# Side-chain edits in a minibinder against a cupin domain protein

The target was a cupin domain-containing protein from Rhodospirillales.

Target sequence: MASSTSLDLTRTYLDLQADGKVAEVPVTDTFWQDLMSGGIRIEGRMVMAAEMTADMRHWEMHPAGDEVLVLMSGCAVVVLEEPEGTREIAVAAGETVIVPRGRWHRIKVVEPGKMVFMPAGAGTEHKPLEEAS

Starting binder sequence: MEEAWDKIFKRAFKIKELNEKEAEEYLRLLKRAYKNAGGDVDAREYFMSLIFKTFKRLKKLRRKSGGGR

Predicted complex (target, then binder):
Amino acid sequence: MASSTSLDLTRTYLDLQADGKVAEVPVTDTFWQDLMSGGIRIEGRMVMAAEMTADMRHWEMHPAGDEVLVLMSGCAVVVLEEPEGTREIAVAAGETVIVPRGRWHRIKVVEPGKMVFMPAGAGTEHKPLEEAS
Amino acid sequence: MEEAWDKIFKRAFKIKELNEKEAEEYLRLLKRAYKNAGGDVDAREYFMSLIFKTFKRLKKLRRKSGGGR
């Protein structure tokens, strides 16, 4: 039987390139090290997925562009840091959130599920949860 | 894992303030946390970012002291 190829997005990320090509990016044990050291380069918009089983314990911010978050299953809350305080967006399966460029955010998990992330560009920044966020 | 997160957060705000010994200790903590994060992709990403920041801090400190160890 000839196998058909499909991809598990939690094990292979995609690089959506400007010319319309889609490159596969294997998710290895050293993926983050390779990405941050420059051993792997993402030319376009990355598409990735993760099983969401526990709250993110840190904030992230993408300075290069908006991020698209798509919840495939489960239930989550996207927390955004704004000048006047935090804002929470409840997300059900099948729903999408756009995180504006430059906005600190994190995700809380109400029911475990899978989320697709489409961040833009390089330069992702991280910061810990404050003593009180 | 909860104990590891507490230790990580305690120093994450002050990596630029760590002396060489503190930075070396933090780097060891971070590497262990990275190894133990398993399939938690967000945790692995964050720990690796801290590892790079701490390593950068160590390189700066070692240049000021006239050499590495």

All structures and binding outcomes described here were computed, not measured.

## Mutant 1: E2N, F13I, Y46T

The starting design was the first incumbent, the design to beat. E2N, F13I and Y46T replaced three of its residues: Glu2, which formed a salt bridge with target Arg57; Phe13, which lay against target Pro128, Glu130 and Glu131; and Tyr46, which rested on target His58 and His126.

With these edits, we saw far looser predicted binding. The mutant could not be placed reliably on the target, so its contacts were unknown, and no single edit could be blamed.

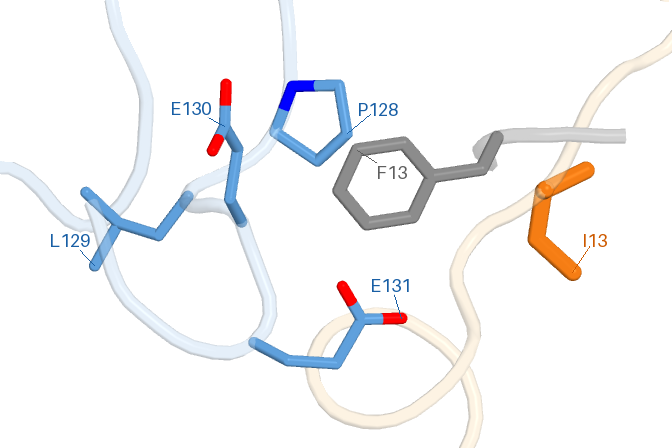
F13I overlaid on the earlier design's pose near target Pro128, Glu130 and Glu131, with the old side chain gray, the new one orange and target residues blue. Dashes in these pictures mark polar contacts in a single prediction; the text goes by what most predictions agree on, which may be fewer bonds.

## Mutant 2: V41S

V41S put a small polar residue in the binder's third helix, where Val41 had touched target Trp32 and Ala50.

For this edit, predicted binding was much lower, and no dependable binding arrangement emerged. Serine probably covered this nonpolar patch less well than valine's branched hydrocarbon side chain.

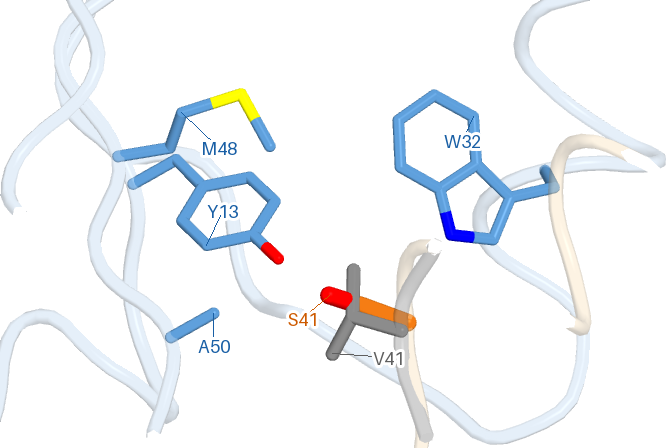
V41S overlaid on the earlier design's pose, with target Tyr13, Trp32, Met48 and Ala50.

## Mutant 3: E45A

E45A shortened Glu45 in the binder's third helix. The glutamate had contacted target Trp32 and hydrogen-bonded to target His126, while sitting near the like charge of target Glu60.

The mutant fell far short of the incumbent in the predictions, and its position on the target was uncertain. In this design, losing the glutamate's contacts apparently outweighed any relief from charge repulsion.

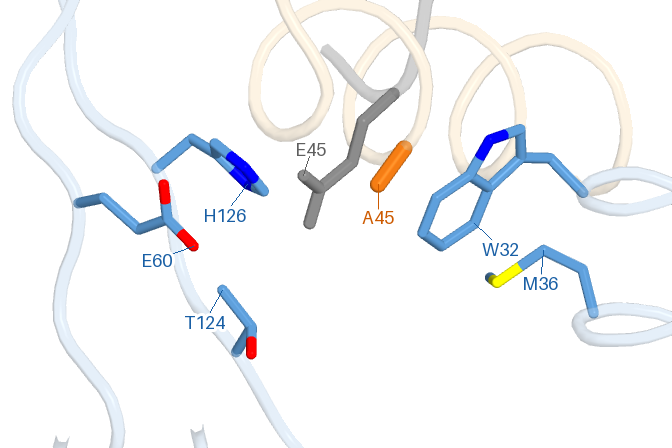
E45A beside target Trp32, Glu60 and His126.

## Mutant 4: F13R

F13R changed the loop after the binder's first helix, where Phe13 lay against target Pro128, Glu130 and Glu131.

Relative to the incumbent, the edit greatly strengthened the predicted association, and it was carried forward. Arg13 retained only the contact with Pro128. Elsewhere, binder Asp6 gained a salt bridge to target Arg57, and binder Lys53 a hydrogen bond to the backbone of target His126. Binder Trp5 lost contact with target Arg57, and binder Phe9 with target Pro128 and Leu129. A bulky aromatic ring may have suited this acidic stretch poorly, and its removal may have let the binder settle differently.

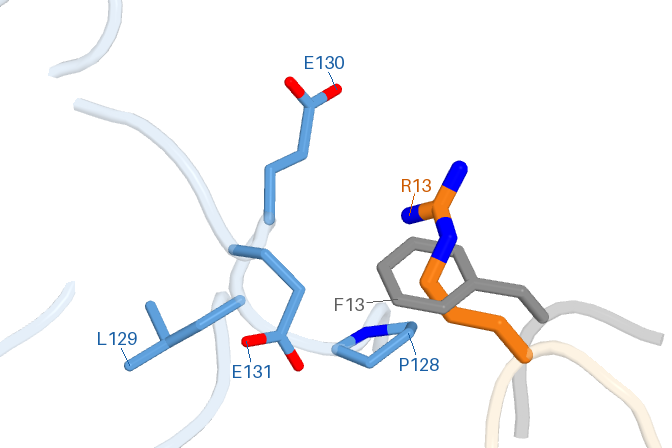
F13R beside target Pro128, Leu129, Glu130 and Glu131.

## Mutant 5: F9N

F9N exchanged a ring for a small amide in the binder's first helix, where Phe9 now leaned only on target Arg57.

Once the edit was introduced, the design was predicted to bind more tightly, and it became the incumbent. Asn9 hydrogen-bonded to the backbone of target Arg57 and touched target Pro128. Binder Trp5 regained Arg57, and binder Ser49 formed a hydrogen bond to target His126 as Lys53 lost its own. The amide plausibly helped by pairing with a backbone group, which phenylalanine's ring could not do.

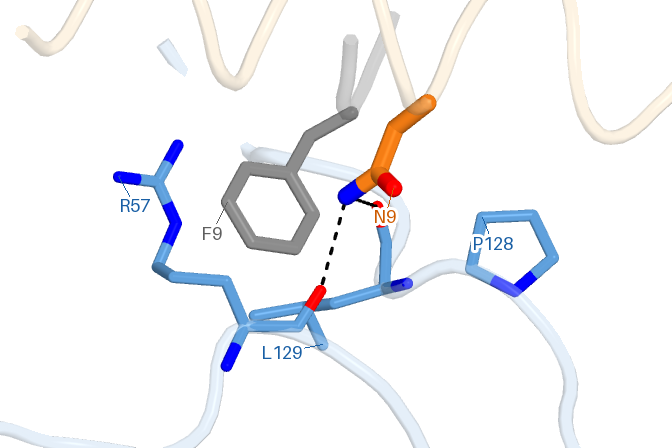
F9N beside target Arg57, Pro128 and Leu129.

## Mutant 6: Y46N

Y46N also exchanged a ring for an amide, this time in the binder's third helix, where Tyr46 rested on target His58 and His126.

This edit gave much looser predicted binding, with no trustworthy model of the complex. Asparagine was probably too small to span both histidines. That reading also fitted mutant 1, which had threonine here among its edits.

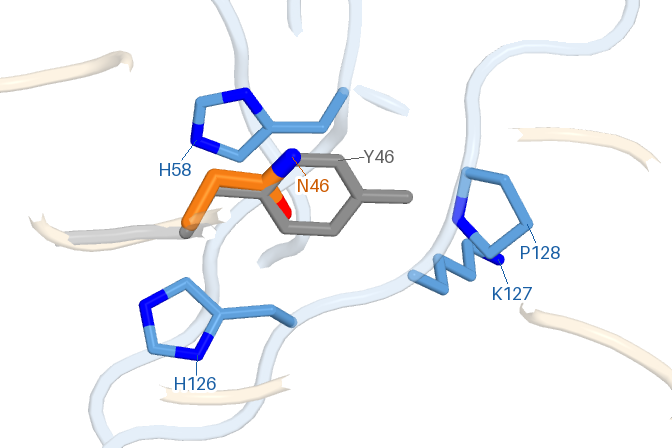
Y46N overlaid on the earlier design's pose, with target His58, His126, Lys127 and Pro128.

## Mutant 7: R13Q, R44N, E45K

R13Q, R44N and E45K altered three charged binder residues. In the incumbent, Arg13 touched target Pro128 and Glu130 and hydrogen-bonded to the backbone of Leu129. Arg44 grazed target Asp29 and Trp32, while Glu45 engaged target Trp32 and His126.

For this set, predicted binding was far lower. Gln13 kept only Pro128, and Asn44 just brushed Trp32. Lys45 stayed on Trp32 and formed a salt bridge with target Glu60, but lost His126. Binder Ser49 also lost His126, and binder Tyr34 its hydrogen bond to the backbone of target Asp29. The new charge pair evidently did not offset these losses, though the edits' separate effects were unresolved.

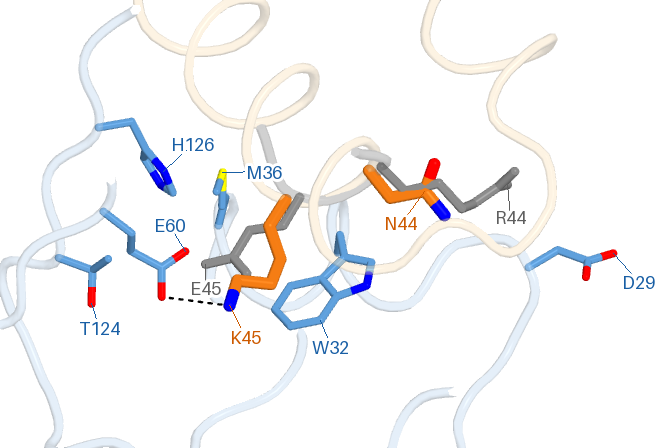
E45K and R44N beside target Asp29, Trp32, Glu60 and His126.

## Mutant 8: I8V, D42H, R44K

This mutant combined I8V, D42H and R44K. Ile8, in the binder's first helix, had no lasting target contact. In the third helix, Asp42 touched target Met56 close to negatively charged Glu60, and Arg44 grazed target Asp29 and Trp32.

The mutant outperformed the incumbent in the predictions, and all three edits were kept. His42 nestled against target Met52, Met56 and Phe117 and made a backbone hydrogen bond with target His58. Lys44 settled on Trp32, while Val8 made no consistent contact. Binder Val41 lost its packing against Trp32, and binder Ser49 against target His126. Trading a repelled carboxylate for a ring that covered nonpolar surface was a plausible explanation, but D42H was never tested alone.

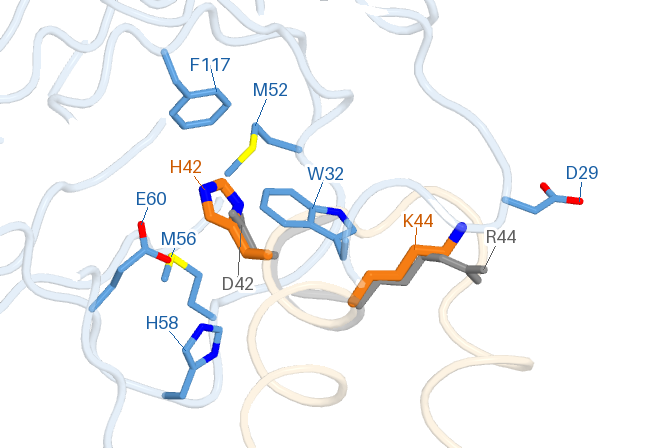
D42H and R44K beside target Trp32, Met52, Met56, His58, Glu60 and Phe117.

## Mutant 9: R13G

R13G removed the side chain of binder Arg13. In this incumbent, the arginine lay on target Pro128, hydrogen-bonded to its backbone and formed a salt bridge with target Glu130.

The edit left the predicted association essentially unaltered, so the incumbent stayed. Gly13 hardly reached Pro128, and binder Tyr34 lost its bond to target Asp29. This suggested that F13R had helped more by removing phenylalanine than by supplying arginine.

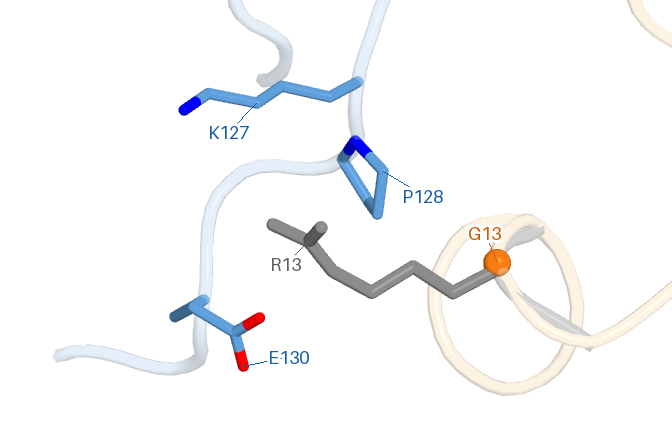
R13G beside target Lys127, Pro128 and Glu130.

## Mutant 10: E45A

E45A was now applied to the current incumbent. Binder Glu45 still touched target Trp32, hydrogen-bonded to His126 and sat near Glu60.

With alanine in place, predicted binding became neither appreciably tighter nor weaker, and the edit was not kept. Ala45 held on to Trp32, and binder Tyr34 traded its bond to target Asp29 for contact with Trp32. The same edit had been very costly in mutant 3, so the intervening edits may have made the interface less dependent on this glutamate.

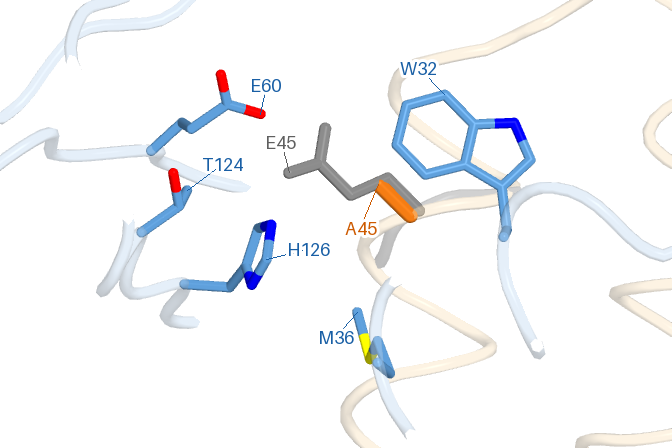
E45A with target Trp32, Met36, Glu60 and His126.

## Mutant 11: R13V, Y34N, K44F

R13V, Y34N and K44F spanned three parts of the binder. Arg13 had engaged target Pro128 and Glu130; Tyr34, in the second helix, had bonded to the backbone of target Asp29; and Lys44 had lain against target Trp32.

Together, these edits produced looser predicted binding. Val13 kept Pro128, Asn34 had no stable target partner, and Phe44 only skimmed Trp32. Binder Val41 regained Trp32, but binder His42 lost its bond with target His58. Poorer contact around Asp29 and Trp32 may have contributed, although no edit was isolated.

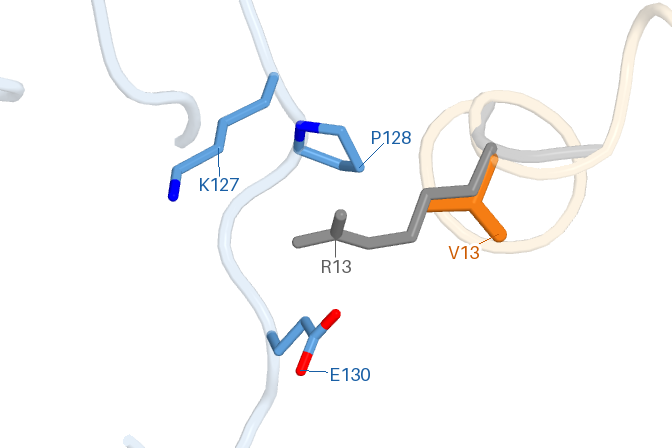
R13V beside target Lys127, Pro128 and Glu130.

## Mutant 12: W5I, E45A, F52V

W5I, E45A and F52V each made a binder side chain smaller. Trp5 had rested on target Arg57, and Glu45 on target Trp32 and His126. Phe52, in the third helix, had covered Gln33, Met36 and Ser37 on a target helix.

For this combination, predicted binding was lower. Ile5 still touched Arg57 and Ala45 still touched Trp32, but Val52 made only glancing contact with Met36. Binder Tyr34 lost its bond to target Asp29. Since E45A alone had been neutral in this incumbent, the lost coverage at position 52 was the likeliest cause, though W5I could not be excluded.

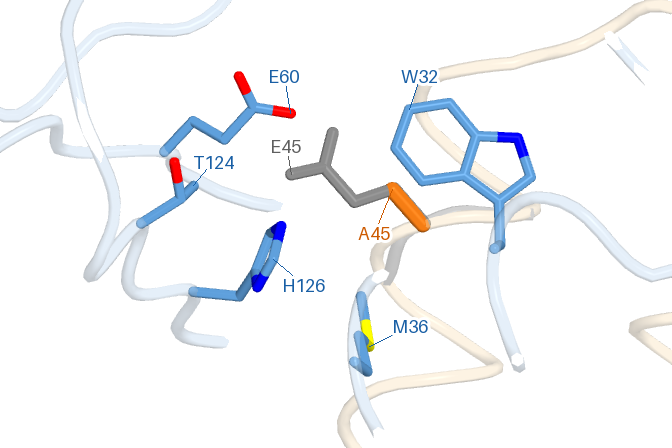
E45A among target Trp32, Met36, Glu60, Thr124 and His126.

## Mutant 13: R13N

R13N put a short, neutral amide in the binder's loop, where Arg13 bonded to target Pro128 and Glu130.

The mutant roughly matched the incumbent in the predictions and did not replace it. Asn13 touched Pro128 without the hydrogen bond or salt bridge. As with glycine, the result implied that those polar links added little, perhaps because water competed for them.

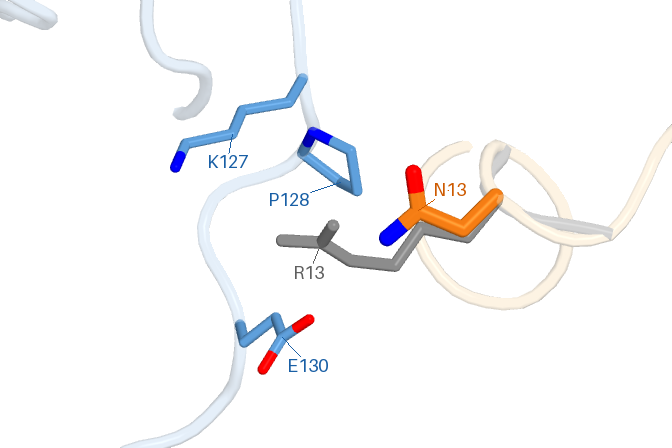
R13N beside target Lys127, Pro128 and Glu130.

## Mutant 14: A12S, K44R, E45K

This mutant carried A12S, K44R and E45K. Ala12, in the binder's first helix, had sat against target Pro128. Binder Lys44 and Glu45 had both touched target Trp32, with Glu45 also bonding to target His126.

Relative to the incumbent, the edits greatly weakened the predicted association. Ser12 only brushed Pro128, and Arg44 grazed target Asp29 and Trp32, although binder Val41 regained Trp32. Lys45 again kept Trp32, paired with target Glu60 and lost His126. Both mutants containing E45K had fared very poorly, which made lysine suspect without isolating it. The missing His126 bond was an insufficient explanation, because Ala45 had lacked it too.

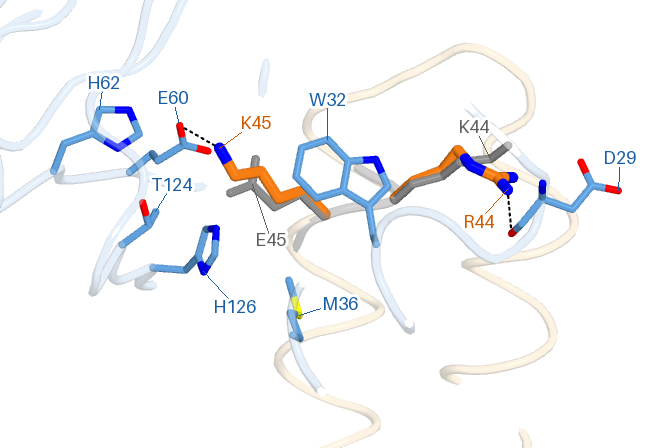
E45K and K44R beside target Asp29, Trp32, Glu60 and His126.

## Mutant 15: A12R

A12R placed a long, charged side chain where the methyl group of binder Ala12 met target Pro128.

Once it was introduced, the design became a far weaker binder in the predictions. Arg12 touched Pro128 and hydrogen-bonded to the backbone of target His126. However, binder Asp6 and Asn9 both lost their bonds to target Arg57, and binder Arg13 no longer lay on Pro128. The larger side chain probably nudged the first helix out of position.

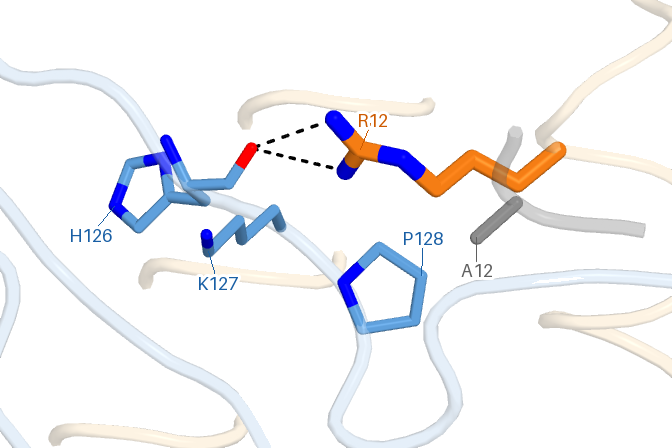
A12R beside target His126, Lys127 and Pro128.

## Mutant 16: D6G

D6G removed the side chain of Asp6 in the binder's first helix, which had formed a salt bridge with target Arg57.

With this edit, predicted binding held about steady, and the incumbent remained. Gly6 had no persistent target contact, and binder Tyr34 and His42 lost their bonds to target Asp29 and His58, respectively. The contacts did not explain why these losses cost so little.

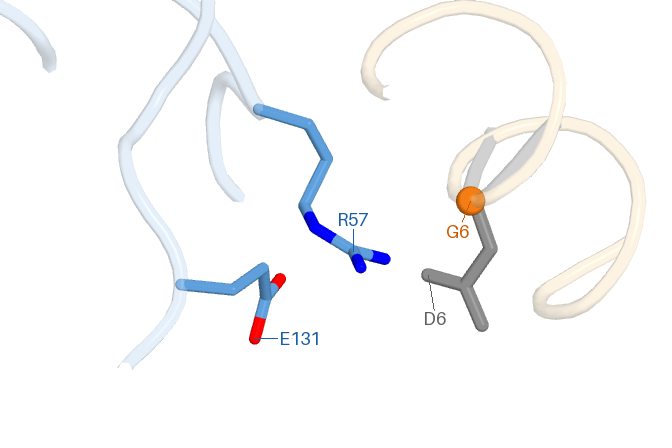
D6G beside target Arg57 and Glu131.

## Mutant 17: E45V

E45V put a branched, nonpolar residue in place of binder Glu45, which contacted target Trp32 and His126 near Glu60.

For this edit, predicted binding was about the same, and the incumbent was retained. Val45 touched Trp32, binder Val41 regained that contact, and binder Tyr34 lost its bond to target Asp29. As with alanine in this incumbent, relief from repulsion may have balanced the lost bond to His126.

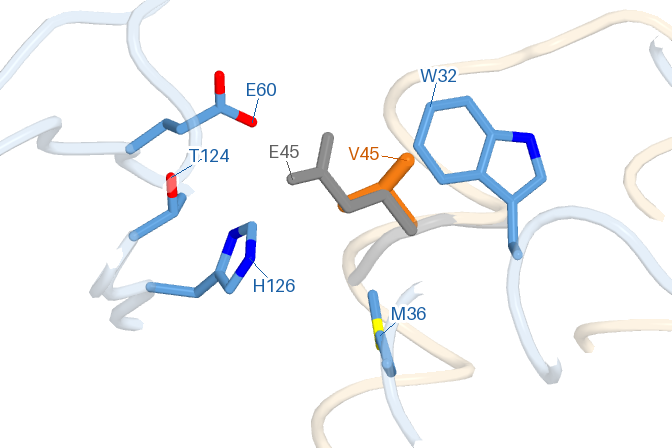
E45V beside target Trp32, Met36, Glu60 and His126.

## The final design

The best design was mutant 8, which carried I8V, F9N, F13R, D42H and R44K. It was predicted to bind far better than the starting design, and its interface was modelled with confidence.

Final binder sequence: MEEAWDKVNKRARKIKELNEKEAEEYLRLLKRAYKNAGGDVHAKEYFMSLIFKTFKRLKKLRRKSGGGR

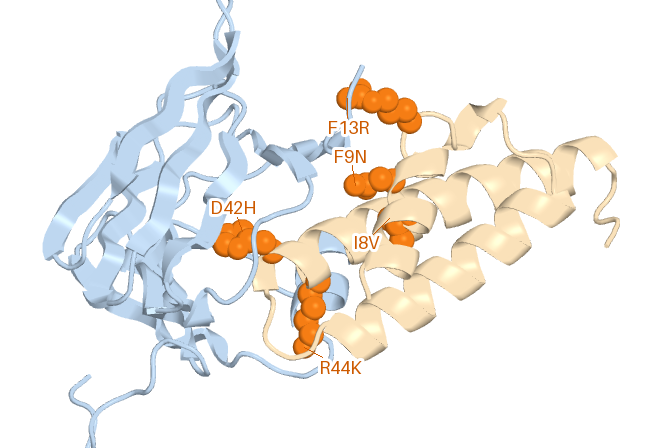
The whole final complex, with the target pale blue, the binder pale orange and side chains that differ from the start shown as orange spheres.

## What this target wants from a binder

The predictions favored an interface carried largely by the binder's third helix. Single edits supported a nonpolar side chain at position 41, against target Ala50, and an aromatic ring at 46, across target His58 and His126. Combined edits suggested, less firmly, a large ring at 52 over target Gln33, Met36 and Ser37, and histidine rather than aspartate at 42, beside target Met52, Met56 and Phe117.

Near target Arg57 and Pro128, the predictions favored a small hydrogen-bonding amide at binder position 9 and a compact residue at 12. Arginine outdid phenylalanine at 13, and glycine or asparagine served about as well in the final design. Position 45 tolerated alanine or valine in that design, although alanine had been very costly at the start.

The predictions argued against serine at binder position 41, shrinking the ring at 46, arginine at 12 and, probably, lysine at 45. Salt bridges were a poor guide on their own: those from binder positions 6 and 13 were each dispensable, and a new one to target Glu60 rescued neither mutant that formed it.